# An antibody Fv against a biotin/lipoyl attachment domain

A loop histidine, able both to pack against a neighbor and to form hydrogen bonds, marks this site on a putative biotin/lipoyl attachment domain from Pseudomonadota. The site also offers exposed backbone, hydrophobic side chains and arginines.

Target sequence: MSDIKIDEALWASSIFPEGTLVRWLVPDGASVAAGHGIAVVRIEDALHEITAPSDGRITIVAGENSVVDPGALIATLSE

Starting antibody Fv: VH: QVQLQESGPGLVKPSETLSLTCTVSGFSISRDQWHWVRQAPGKGLEWLGVIYSNGSTYYNTPFTSRLTISVDTSKNQFSLKLSSVTAADTAVYYCARQTSLTRYHWGQGTLVTVSS VL: EIVLTQSPDFQSVTPKEKVTITCRASQSVDKLLHWYQQKPDQSPKLLIKHATELASGIPSRFSGSGSGTDFTLTINSLEAEDAATYYCQQQLNVLITFGQGTKLEIK

Structure prediction before any mutation:
């Protein structure tokens, strides 16, 4: 089991420490291959697609439209 | 290399059920999400529905009463059944694997004609 | 249900002209609006993702703009190979819709 956290580097050029989880691309419990897009986060006016770091089953932690901070845990990935 | 191949009858009679199968090679169908899209001759693209790896299905609104998408993991295939067809259902049918909001791996498409 | 309406449905254009295609959504889709090109007998090809981002391998003469409900695809200095049908597509949620398409032909 591994944590899926939003990369802090996405805020590297931002003065606002908050983002929004806009959309989950897969439902809770879905199995995905590594590199599959799983969520979209907005930071200021930019959309960032978050990808699965490895194959596995997604357990969603952060809901759609929730506020997310740098390094936020948004899901876990298990095999 | 992931490959998707649509197969099924090219001709279906009105009021019958259109059945197509998408065979996937080079990747396990138990992961990611799998779509059907169609395009009537001279017309635009129309999304039909999706099946996710957890078994959940979602259908485009006009098709909710007629469309079934299913998966057979032992054959690495997913299928489309569209009941009560009419000439308006004549189209090229594509299967596709989605790996992001914008990344799709498309099959070649298969023409299905609905005619007496 | 989110409806995407493109304009125009059809346009006959001369090489090197600037072409503008619009897509209007029936409700806000944020920037989750994408543009595809489809040539006869081919599957759709991604041009612009997230309203404004040029997809890999796509010539810089293509650009996209907009957010919310009103979006534009622009082709600066049309090439003969750009004769195709263009679609906008959204997936704000699990349900996908395409615009009805805009067919460009070369005079």
């Amino acid at each position: 089991m591994s944590d899926i956290k939003i990369d802090e580097a996405l805020w590297a050029s931002s003065i606002f420490p908050e983002g929004t989880l806009v959309r989950w691309l897969v439902p809770d419990g879905a199995s995905v291959a590594a590199g599959h897009g799983i969520a979209v986060v907005r930071i200021e006016d930019a959309l960032h697609e978050i990808t699965a770091p490895s194959d596995g089953r997604i357990t969603i932690v952060a809901g759609e439209n929730s506020v997310v901070d740098p390094g936020a845990l948004i899901a876990t990935l298990s095999e | 290399q992931v490959q998707l191949q649509e197969s099924g009858p090219g001709l279906v009679k009105p009021s019958e059920t259109l059945s197509l199968t998408c065979t996937v090679s080079g990747f396990s169908i138990s992961r990611d999400q799998w779509h059907w899209v169609r395009q009537a001759p001279g017309k635009g693209l129309e999304w039909l529905g999706v099946i996710y790896s957890n078994g959940s299905t979602y259908y485009n609104t006009p098709f909710t009463s007629r469309l079934t998408i299913s998966v057979d993991t032992s054959k690495n295939q997913f299928s489309l059944k569209l009941s009560s067809v009419t000439a308006a259902d004549t189209a090229v049918y594509y299967c596709a694997r989605q790996t992001s909001l914008t990344r799709y791996h498309w099959g070649q498409g298969t023409l299905v004609t609905v005619s007496s | 249900e989110i409806v995407l309406t493109q304009s125009p449905d059809f346009q006959s254009v001369t090489p090197k002209e600037k072409v503008t295609i619009t897509c209007r959504a029936s409700q806000s889709v944020d920037k989750l609006l994408h543009w595809y090109q489809q040539k006869p007998d081919q599957s759709p090809k991604l041009l612009i993702k997230h309203a404004t981002e040029l997809a890999s391998g796509i010539p810089s003469r293509f650009s996209g703009s907009g957010s919310g409900t009103d979006f534009t695809l622009t082709i600066n200095s049309l090439e003969a190979e750009d004769a195709a049908t263009y679609y906008c597509q959204q997936q704000l949620n699990v349900l996908i819709t395409f615009g009805q398409g805009t067919k460009l032909e070369i005079k």

All structures and outcomes here are computed predictions rather than measurements, and real binding may differ. Numbering is sequential along each chain. Each candidate makes one or two swaps in the incumbent, the best design so far, and is compared with it.

## The target's Pro27 loop and Arg23

Would heavy-chain Y52R/light-chain L92V be a step backward for this binder?

Prediction: Yes, binding worsens greatly. Heavy-chain Tyr52, in CDR-H2, rests against target Val26 and Pro27, while the backbone of light-chain Leu92, in CDR-L3, hydrogen-bonds to target Arg23. The candidate cannot be placed reliably. That nonpolar patch may prefer tyrosine's broad ring, but either swap could be responsible.

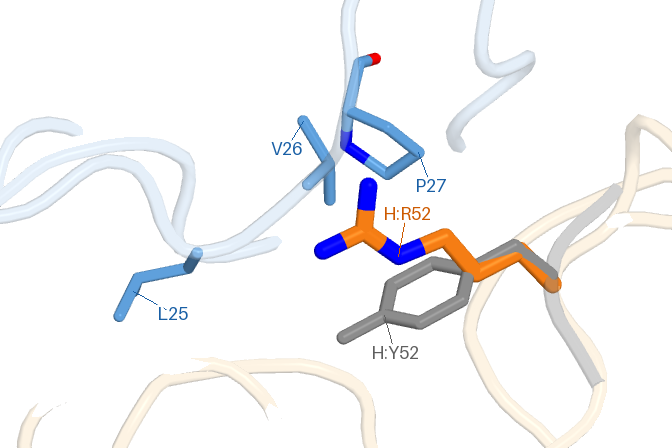
Heavy-chain Y52R, laid onto the earlier design's pose, with the old side chain gray, the new one orange, and target Leu25, Val26 and Pro27 blue. Only one of the repeated predictions is pictured each time, with dashes for its possible hydrogen bonds; the description keeps to bonds found in a majority of the models.

If you tried heavy-chain N54D, what outcome for binding would you anticipate?

Prediction: A decline. Asn54, in CDR-H2, brushes target Pro27, Asp28, Gly29 and Ala30. Aspartate reaches only Pro27 and Asp28, and heavy-chain Leu101 loses its packing on target Val40. Since the side chains are nearly the same shape, asparagine's neutral amide probably suits this acidic loop better.

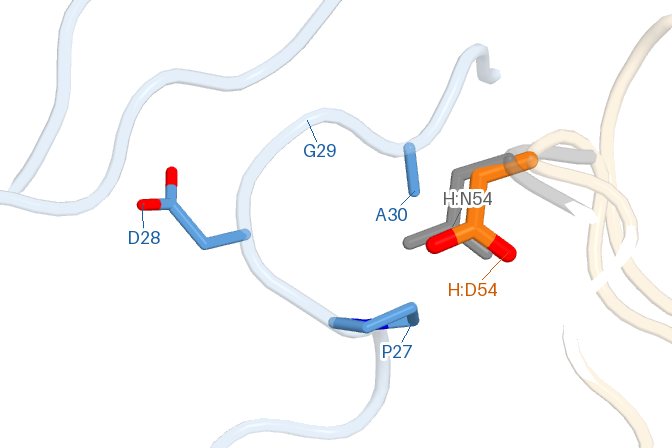
Heavy-chain N54D beside target Pro27, Asp28, Gly29 and Ala30.

Is binding diminished in the heavy-chain N54T/light-chain K31Y candidate?

Prediction: Yes, diminished. These swaps replace the same amide and the CDR-L1 lysine that lies against target Leu47. No dependable pose emerges, so the new contacts are unknown and neither swap can be singled out.

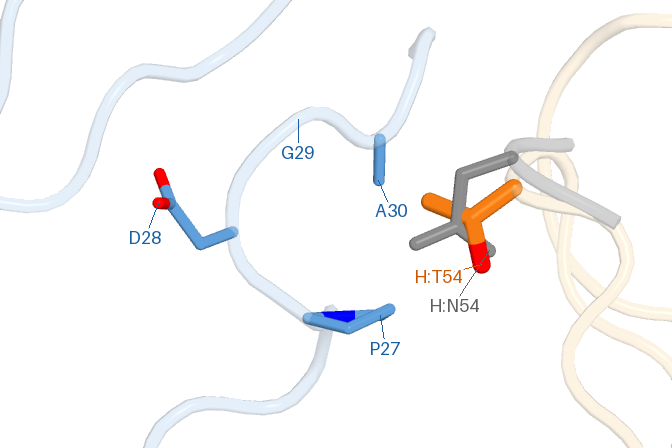
Heavy-chain N54T near the target loop from Pro27 to Ala30.

Would heavy-chain S30Y/N54H set the binder back?

Prediction: Yes, binding worsens. In CDR-H1, Ser30 only grazes target Ser31, whereas tyrosine hydrogen-bonds to target Arg57. Heavy-chain His54 settles against target Ala30, but heavy-chain Leu101 again loses target Val40. The added contacts may not make up for that loss or for the missing asparagine.

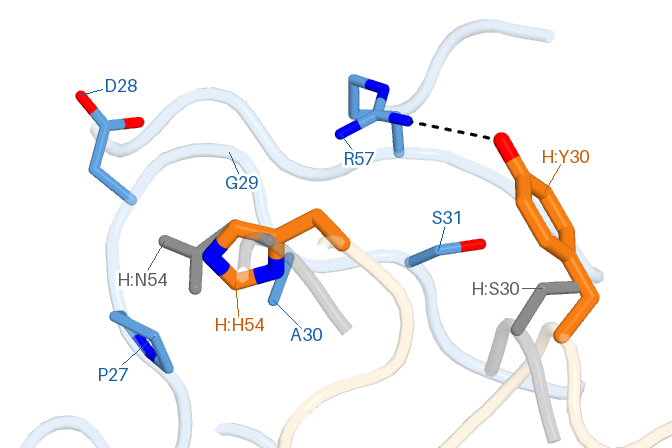
Heavy-chain S30Y/N54H with target Pro27 through Ser31 and Arg57.

What would you expect for binding from light-chain N93T/V94A?

Prediction: An improvement, and this candidate becomes the incumbent. In CDR-L3, Thr93 keeps asparagine's backbone hydrogen bond to target Arg23, and Ala94 skims that arginine as valine does.

Elsewhere, target His36 gains packing from heavy-chain Phe27 and a hydrogen bond from heavy-chain Asp32, while light-chain Asp30 now packs against target Arg42. In exchange, heavy-chain Asp32 loses its bonds to the backbone of target Ser31 and Ala33, and heavy-chain Gln98 its backbone bond to His36. The pair may subtly reseat the antibody, since the local contacts do not explain the gain.

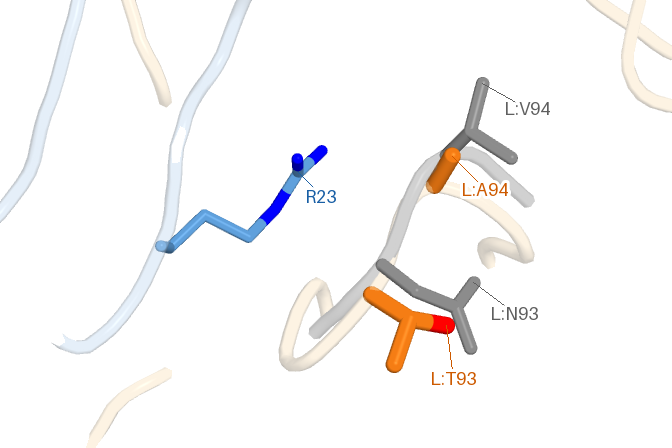
Light-chain N93T/V94A next to target Arg23.

## Around target His36, Arg42 and Leu47

Does heavy-chain R31K/light-chain D30Y diminish binding?

Prediction: Yes, it does. Heavy-chain Arg31, in CDR-H1, lies against target Ser31, Ala33 and Asp55 and hydrogen-bonds to the backbone of Val32. Lysine loses that bond but forms a salt bridge with Asp55. In CDR-L1, Tyr30 still packs against target Arg42, but without aspartate's salt bridge.

Heavy-chain Phe27 also leaves target Ala33, and heavy-chain Gln33 and light-chain Lys31 lose their bonds to the backbone of target Leu25 and Asp45, respectively. Depriving Arg42 of its opposite charge is a plausible cost, though it is not tested alone.

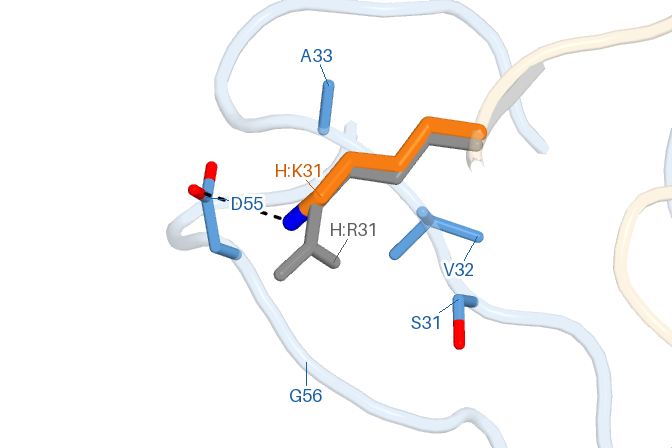
Heavy-chain R31K among target Ser31, Val32, Ala33, Asp55 and Gly56.

Would heavy-chain T99P/light-chain A94S be a step backward?

Prediction: Yes, a large one. Heavy-chain Thr99, in CDR-H3, leans on target His36 and shares a backbone hydrogen bond with target Gly37. Proline here keeps the bond but not the packing. Light-chain Ser94, like alanine, hardly reaches target Arg23, and heavy-chain Asp32 regains its backbone bond to target Ser31. These modest shifts leave the size of the drop unexplained.

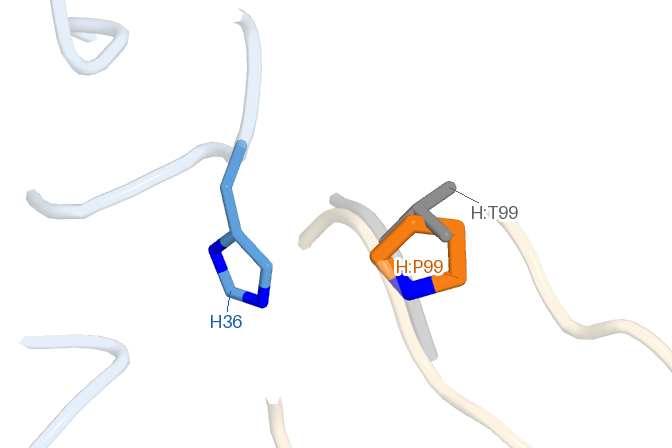
Heavy-chain T99P beside target His36.

If you tried heavy-chain D32V/light-chain Q91Y, how would binding respond?

Prediction: With a steep decline. Heavy-chain Asp32, in CDR-H1, both packs against and hydrogen-bonds to target His36, and the backbone of light-chain Gln91, in CDR-L3, bonds to target Arg23. Valine's side chain cannot hydrogen-bond, and tyrosine might crowd its loop, but without a trustworthy pose both explanations remain guesses.

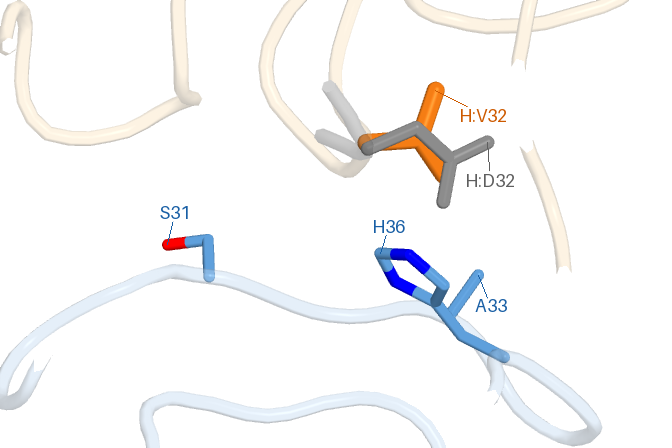
Heavy-chain D32V with target Ser31, Ala33 and His36.

Is binding reduced in the heavy-chain Y52H/light-chain L92N candidate?

Prediction: Yes, reduced. Where heavy-chain Tyr52 covers target Val26 and Pro27, histidine covers only Pro27, and heavy-chain Gln33 loses its bond to the backbone of target Leu25. Light-chain position 92 touches target Arg23 only faintly before and after. The smaller, more polar ring may fit less well, although these two positions again change together.

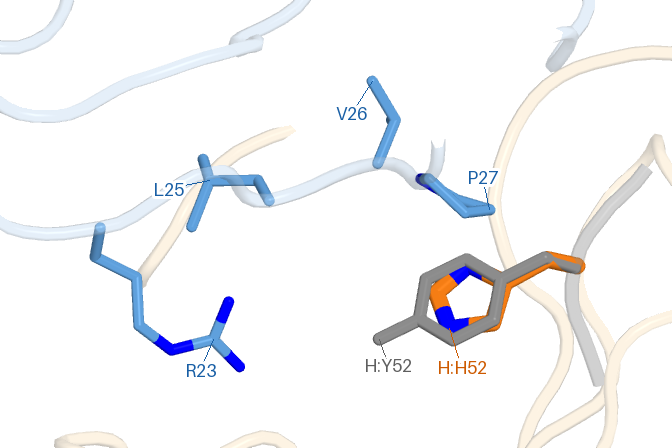
Heavy-chain Y52H with target Arg23, Leu25, Val26 and Pro27.

Would light-chain E53Q/A94G move this binder backward?

Prediction: Yes, binding worsens. Position 53, in CDR-L2, stays at the fringe of target Leu47, and position 94 at the fringe of target Arg23. Heavy-chain Asp32 recovers its bonds to the backbone of target Ser31 and Ala33, and heavy-chain Gln33 bonds to target His36, but heavy-chain Phe27 and Thr99 stop packing against that histidine. Packing around the ring may be worth more than the added hydrogen bonds.

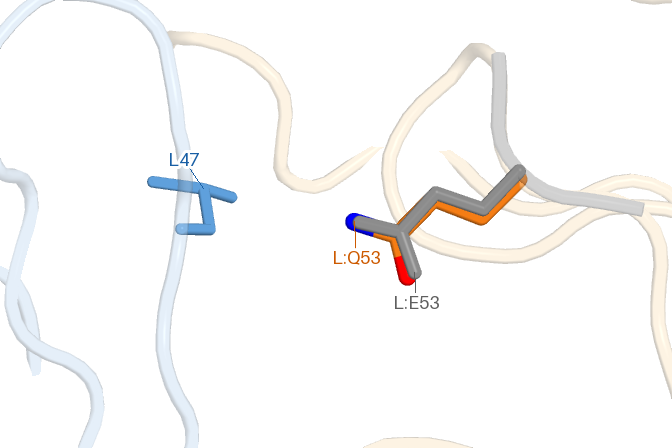
Light-chain E53Q near target Leu47.

What outcome would you anticipate from heavy-chain R31Q/S100K?

Prediction: A sharp decline in binding. The swaps replace the arginine that reaches across target Ser31, Ala33 and Asp55, and the small CDR-H3 serine that skirts target Leu25, Gly37 and Glu49. Lysine might seem a natural partner for Glu49, but the pose is too uncertain to show a salt bridge or explain the loss.

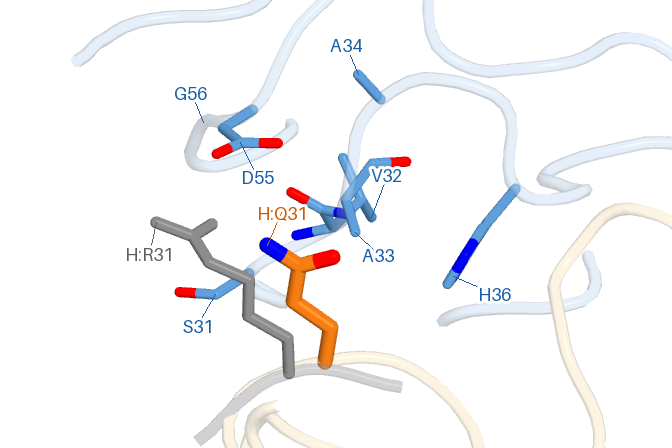
Heavy-chain R31Q, laid onto the earlier design's pose, near target Ser31, Val32, Ala33, His36 and Asp55.

Is binding diminished by heavy-chain R31I/Y58A?

Prediction: No, it is enhanced, and both swaps enter the incumbent. Heavy-chain Ile31 packs against target Ser31, Val32 and Ala33, giving up arginine's hydrogen bond and its contact with target Asp55. Position 58, in CDR-H2, has no lasting target contact as tyrosine or alanine. Heavy-chain Phe27 loses target Ala33, and heavy-chain Tyr52 loses target Val26.

A branched hydrophobic side chain plausibly suits this largely nonpolar stretch, but an indirect contribution from Y58A cannot be excluded.

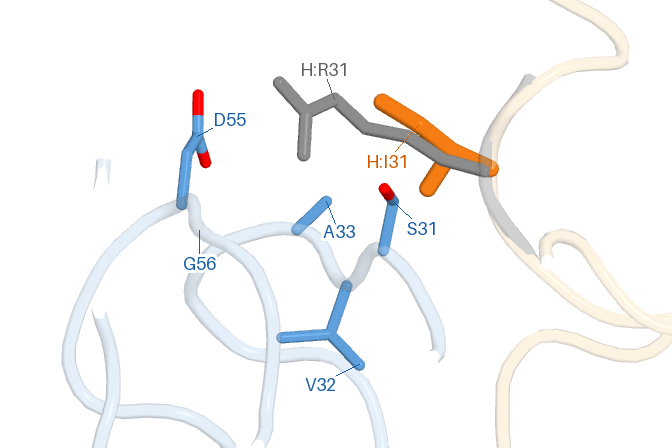
Heavy-chain R31I among target Ser31, Val32, Ala33, Asp55 and Gly56.

## The target backbone at Leu25 and Gly37

Would heavy-chain S100G be a step backward?

Prediction: No, more like standing still, so the incumbent keeps serine. Glycine has the same glancing contact with target Leu25, Gly37 and Glu49. Heavy-chain Leu101 picks up packing on target Val40, and heavy-chain Arg103 a salt bridge with Glu49, without a net benefit. The serine side chain appears to contribute little.

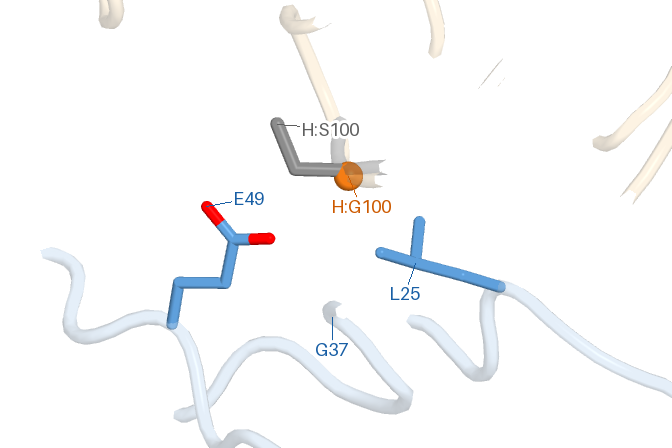
Heavy-chain S100G with target Leu25, Gly37 and Glu49.

If you tried heavy-chain Q33N, what would you anticipate for binding?

Prediction: An improvement, which is carried forward. In the incumbent, Gln33 of CDR-H1 now only brushes target Leu25 and Val26. Asparagine, one methylene shorter, hydrogen-bonds to the Leu25 backbone. Glutamine makes that bond in some other designs, so the advantage may lie in reaching it with a less flexible side chain.

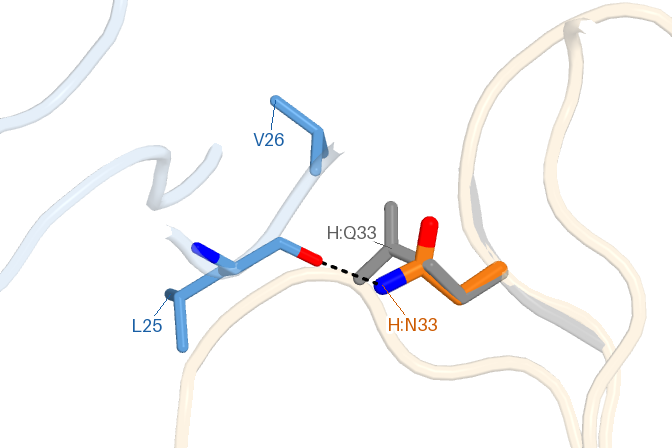
Heavy-chain Q33N beside target Leu25 and Val26.

Is binding diminished in the heavy-chain N33Q/T99P candidate?

Prediction: Yes, greatly. The restored glutamine retains the bond to the backbone of target Leu25. Proline keeps the backbone bond to target Gly37 and trades threonine's packing on target His36 for a backbone hydrogen bond to it. Heavy-chain Ile31 loses target Ser31, and light-chain Leu32 loses target Val40, which suggests a looser fit across both chains.

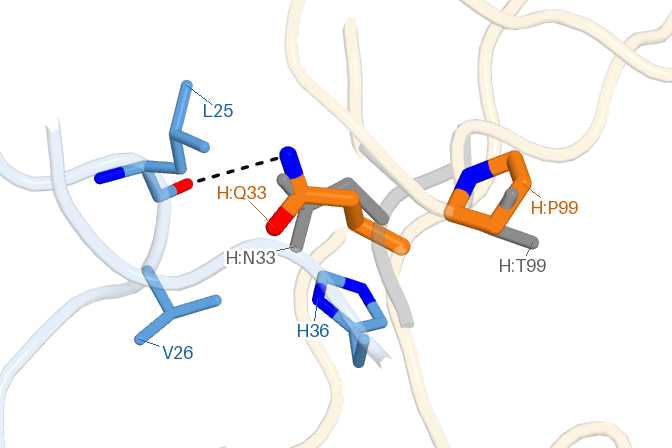
Heavy-chain N33Q/T99P with target Leu25, Val26 and His36.

Would heavy-chain S100Y cost the binder any ground?

Prediction: No, binding stays about level, and the incumbent stands. Where serine makes only light contact, tyrosine hydrogen-bonds to the backbone of target Gly35 and lies against target Glu49 and Thr51. Those additions bring no clear gain, so this position seems to tolerate neutral side chains of very different sizes.

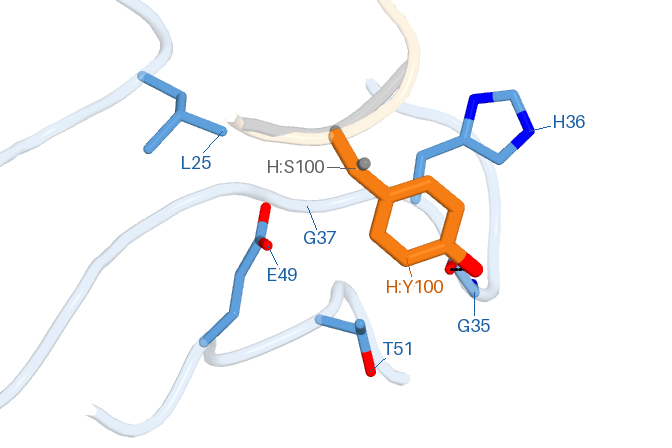
Heavy-chain S100Y among target Leu25, Gly35, His36, Gly37, Glu49 and Thr51.

What would you expect from heavy-chain T99P on its own?

Prediction: A decline in binding, so threonine stays. Proline preserves both the packing on target His36 and the backbone bond to target Gly37, so the contacts do not account for the result. Its ring restricts the backbone and removes a hydroxyl, which may unsettle CDR-H3. That would fit the losses in every candidate carrying it.

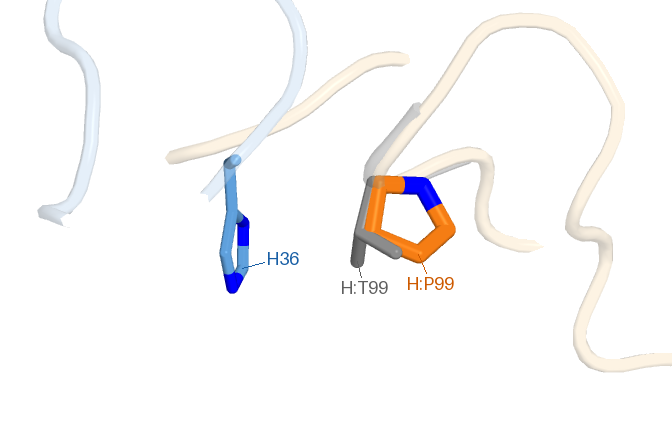
Heavy-chain T99P next to target His36.

## The whole interface

The best design is the heavy-chain Q33N candidate, which in full carries heavy-chain R31I/Q33N/Y58A and light-chain N93T/V94A. It is predicted to bind far better than the starting Fv, with a confidently modelled interface.

Its sequence: VH: QVQLQESGPGLVKPSETLSLTCTVSGFSISIDNWHWVRQAPGKGLEWLGVIYSNGSTAYNTPFTSRLTISVDTSKNQFSLKLSSVTAADTAVYYCARQTSLTRYHWGQGTLVTVSS VL: EIVLTQSPDFQSVTPKEKVTITCRASQSVDKLLHWYQQKPDQSPKLLIKHATELASGIPSRFSGSGSGTDFTLTINSLEAEDAATYYCQQQLTALITFGQGTKLEIK

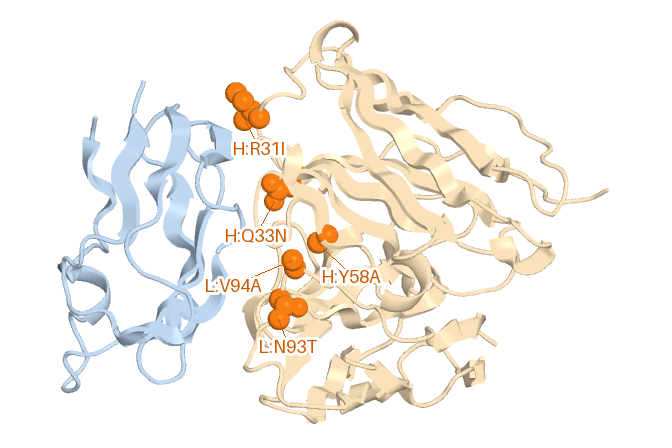
The whole complex, with the target pale blue, the binder pale orange, and side chains that differ from the start as orange spheres.

What does this target want from a binder?

In heavy-chain CDR-H1, the predictions favor hydrophobic Ile31 against target Ser31 through Ala33, the hydrogen-bonding carboxylate of Asp32 at target His36, and the short amide of Asn33 at the backbone of target Leu25. Of these, only Asn33 is supported by a lone swap.

In CDR-H2, they favor aromatic Tyr52 over target Pro27 and neutral Asn54, which in this design packs against Pro27 and bonds to the backbone of target Asp28. Between them, Ser53 bonds to the backbone of target Ser31. In CDR-H3, Thr99 engages target His36 and Gly37, while Leu101 covers target Leu25 and bonds through its backbone to target Glu49.

The favored light chain pairs acidic Asp30 with target Arg42 and sets Lys31, Leu32 and His50 around target Leu47. The backbone of its Gln91 and Thr93 holds target Arg23, with small Ala94 alongside.

The predictions argue most directly against proline at heavy-chain position 99 and aspartate at 54. Paired swaps also caution against replacing heavy-chain Asp32, heavy-chain Tyr52 or light-chain Asp30, and against threonine or histidine at heavy-chain 54. Heavy-chain position 100 accepts serine, glycine or tyrosine about equally, so extra contacts alone are no assurance of better predicted binding.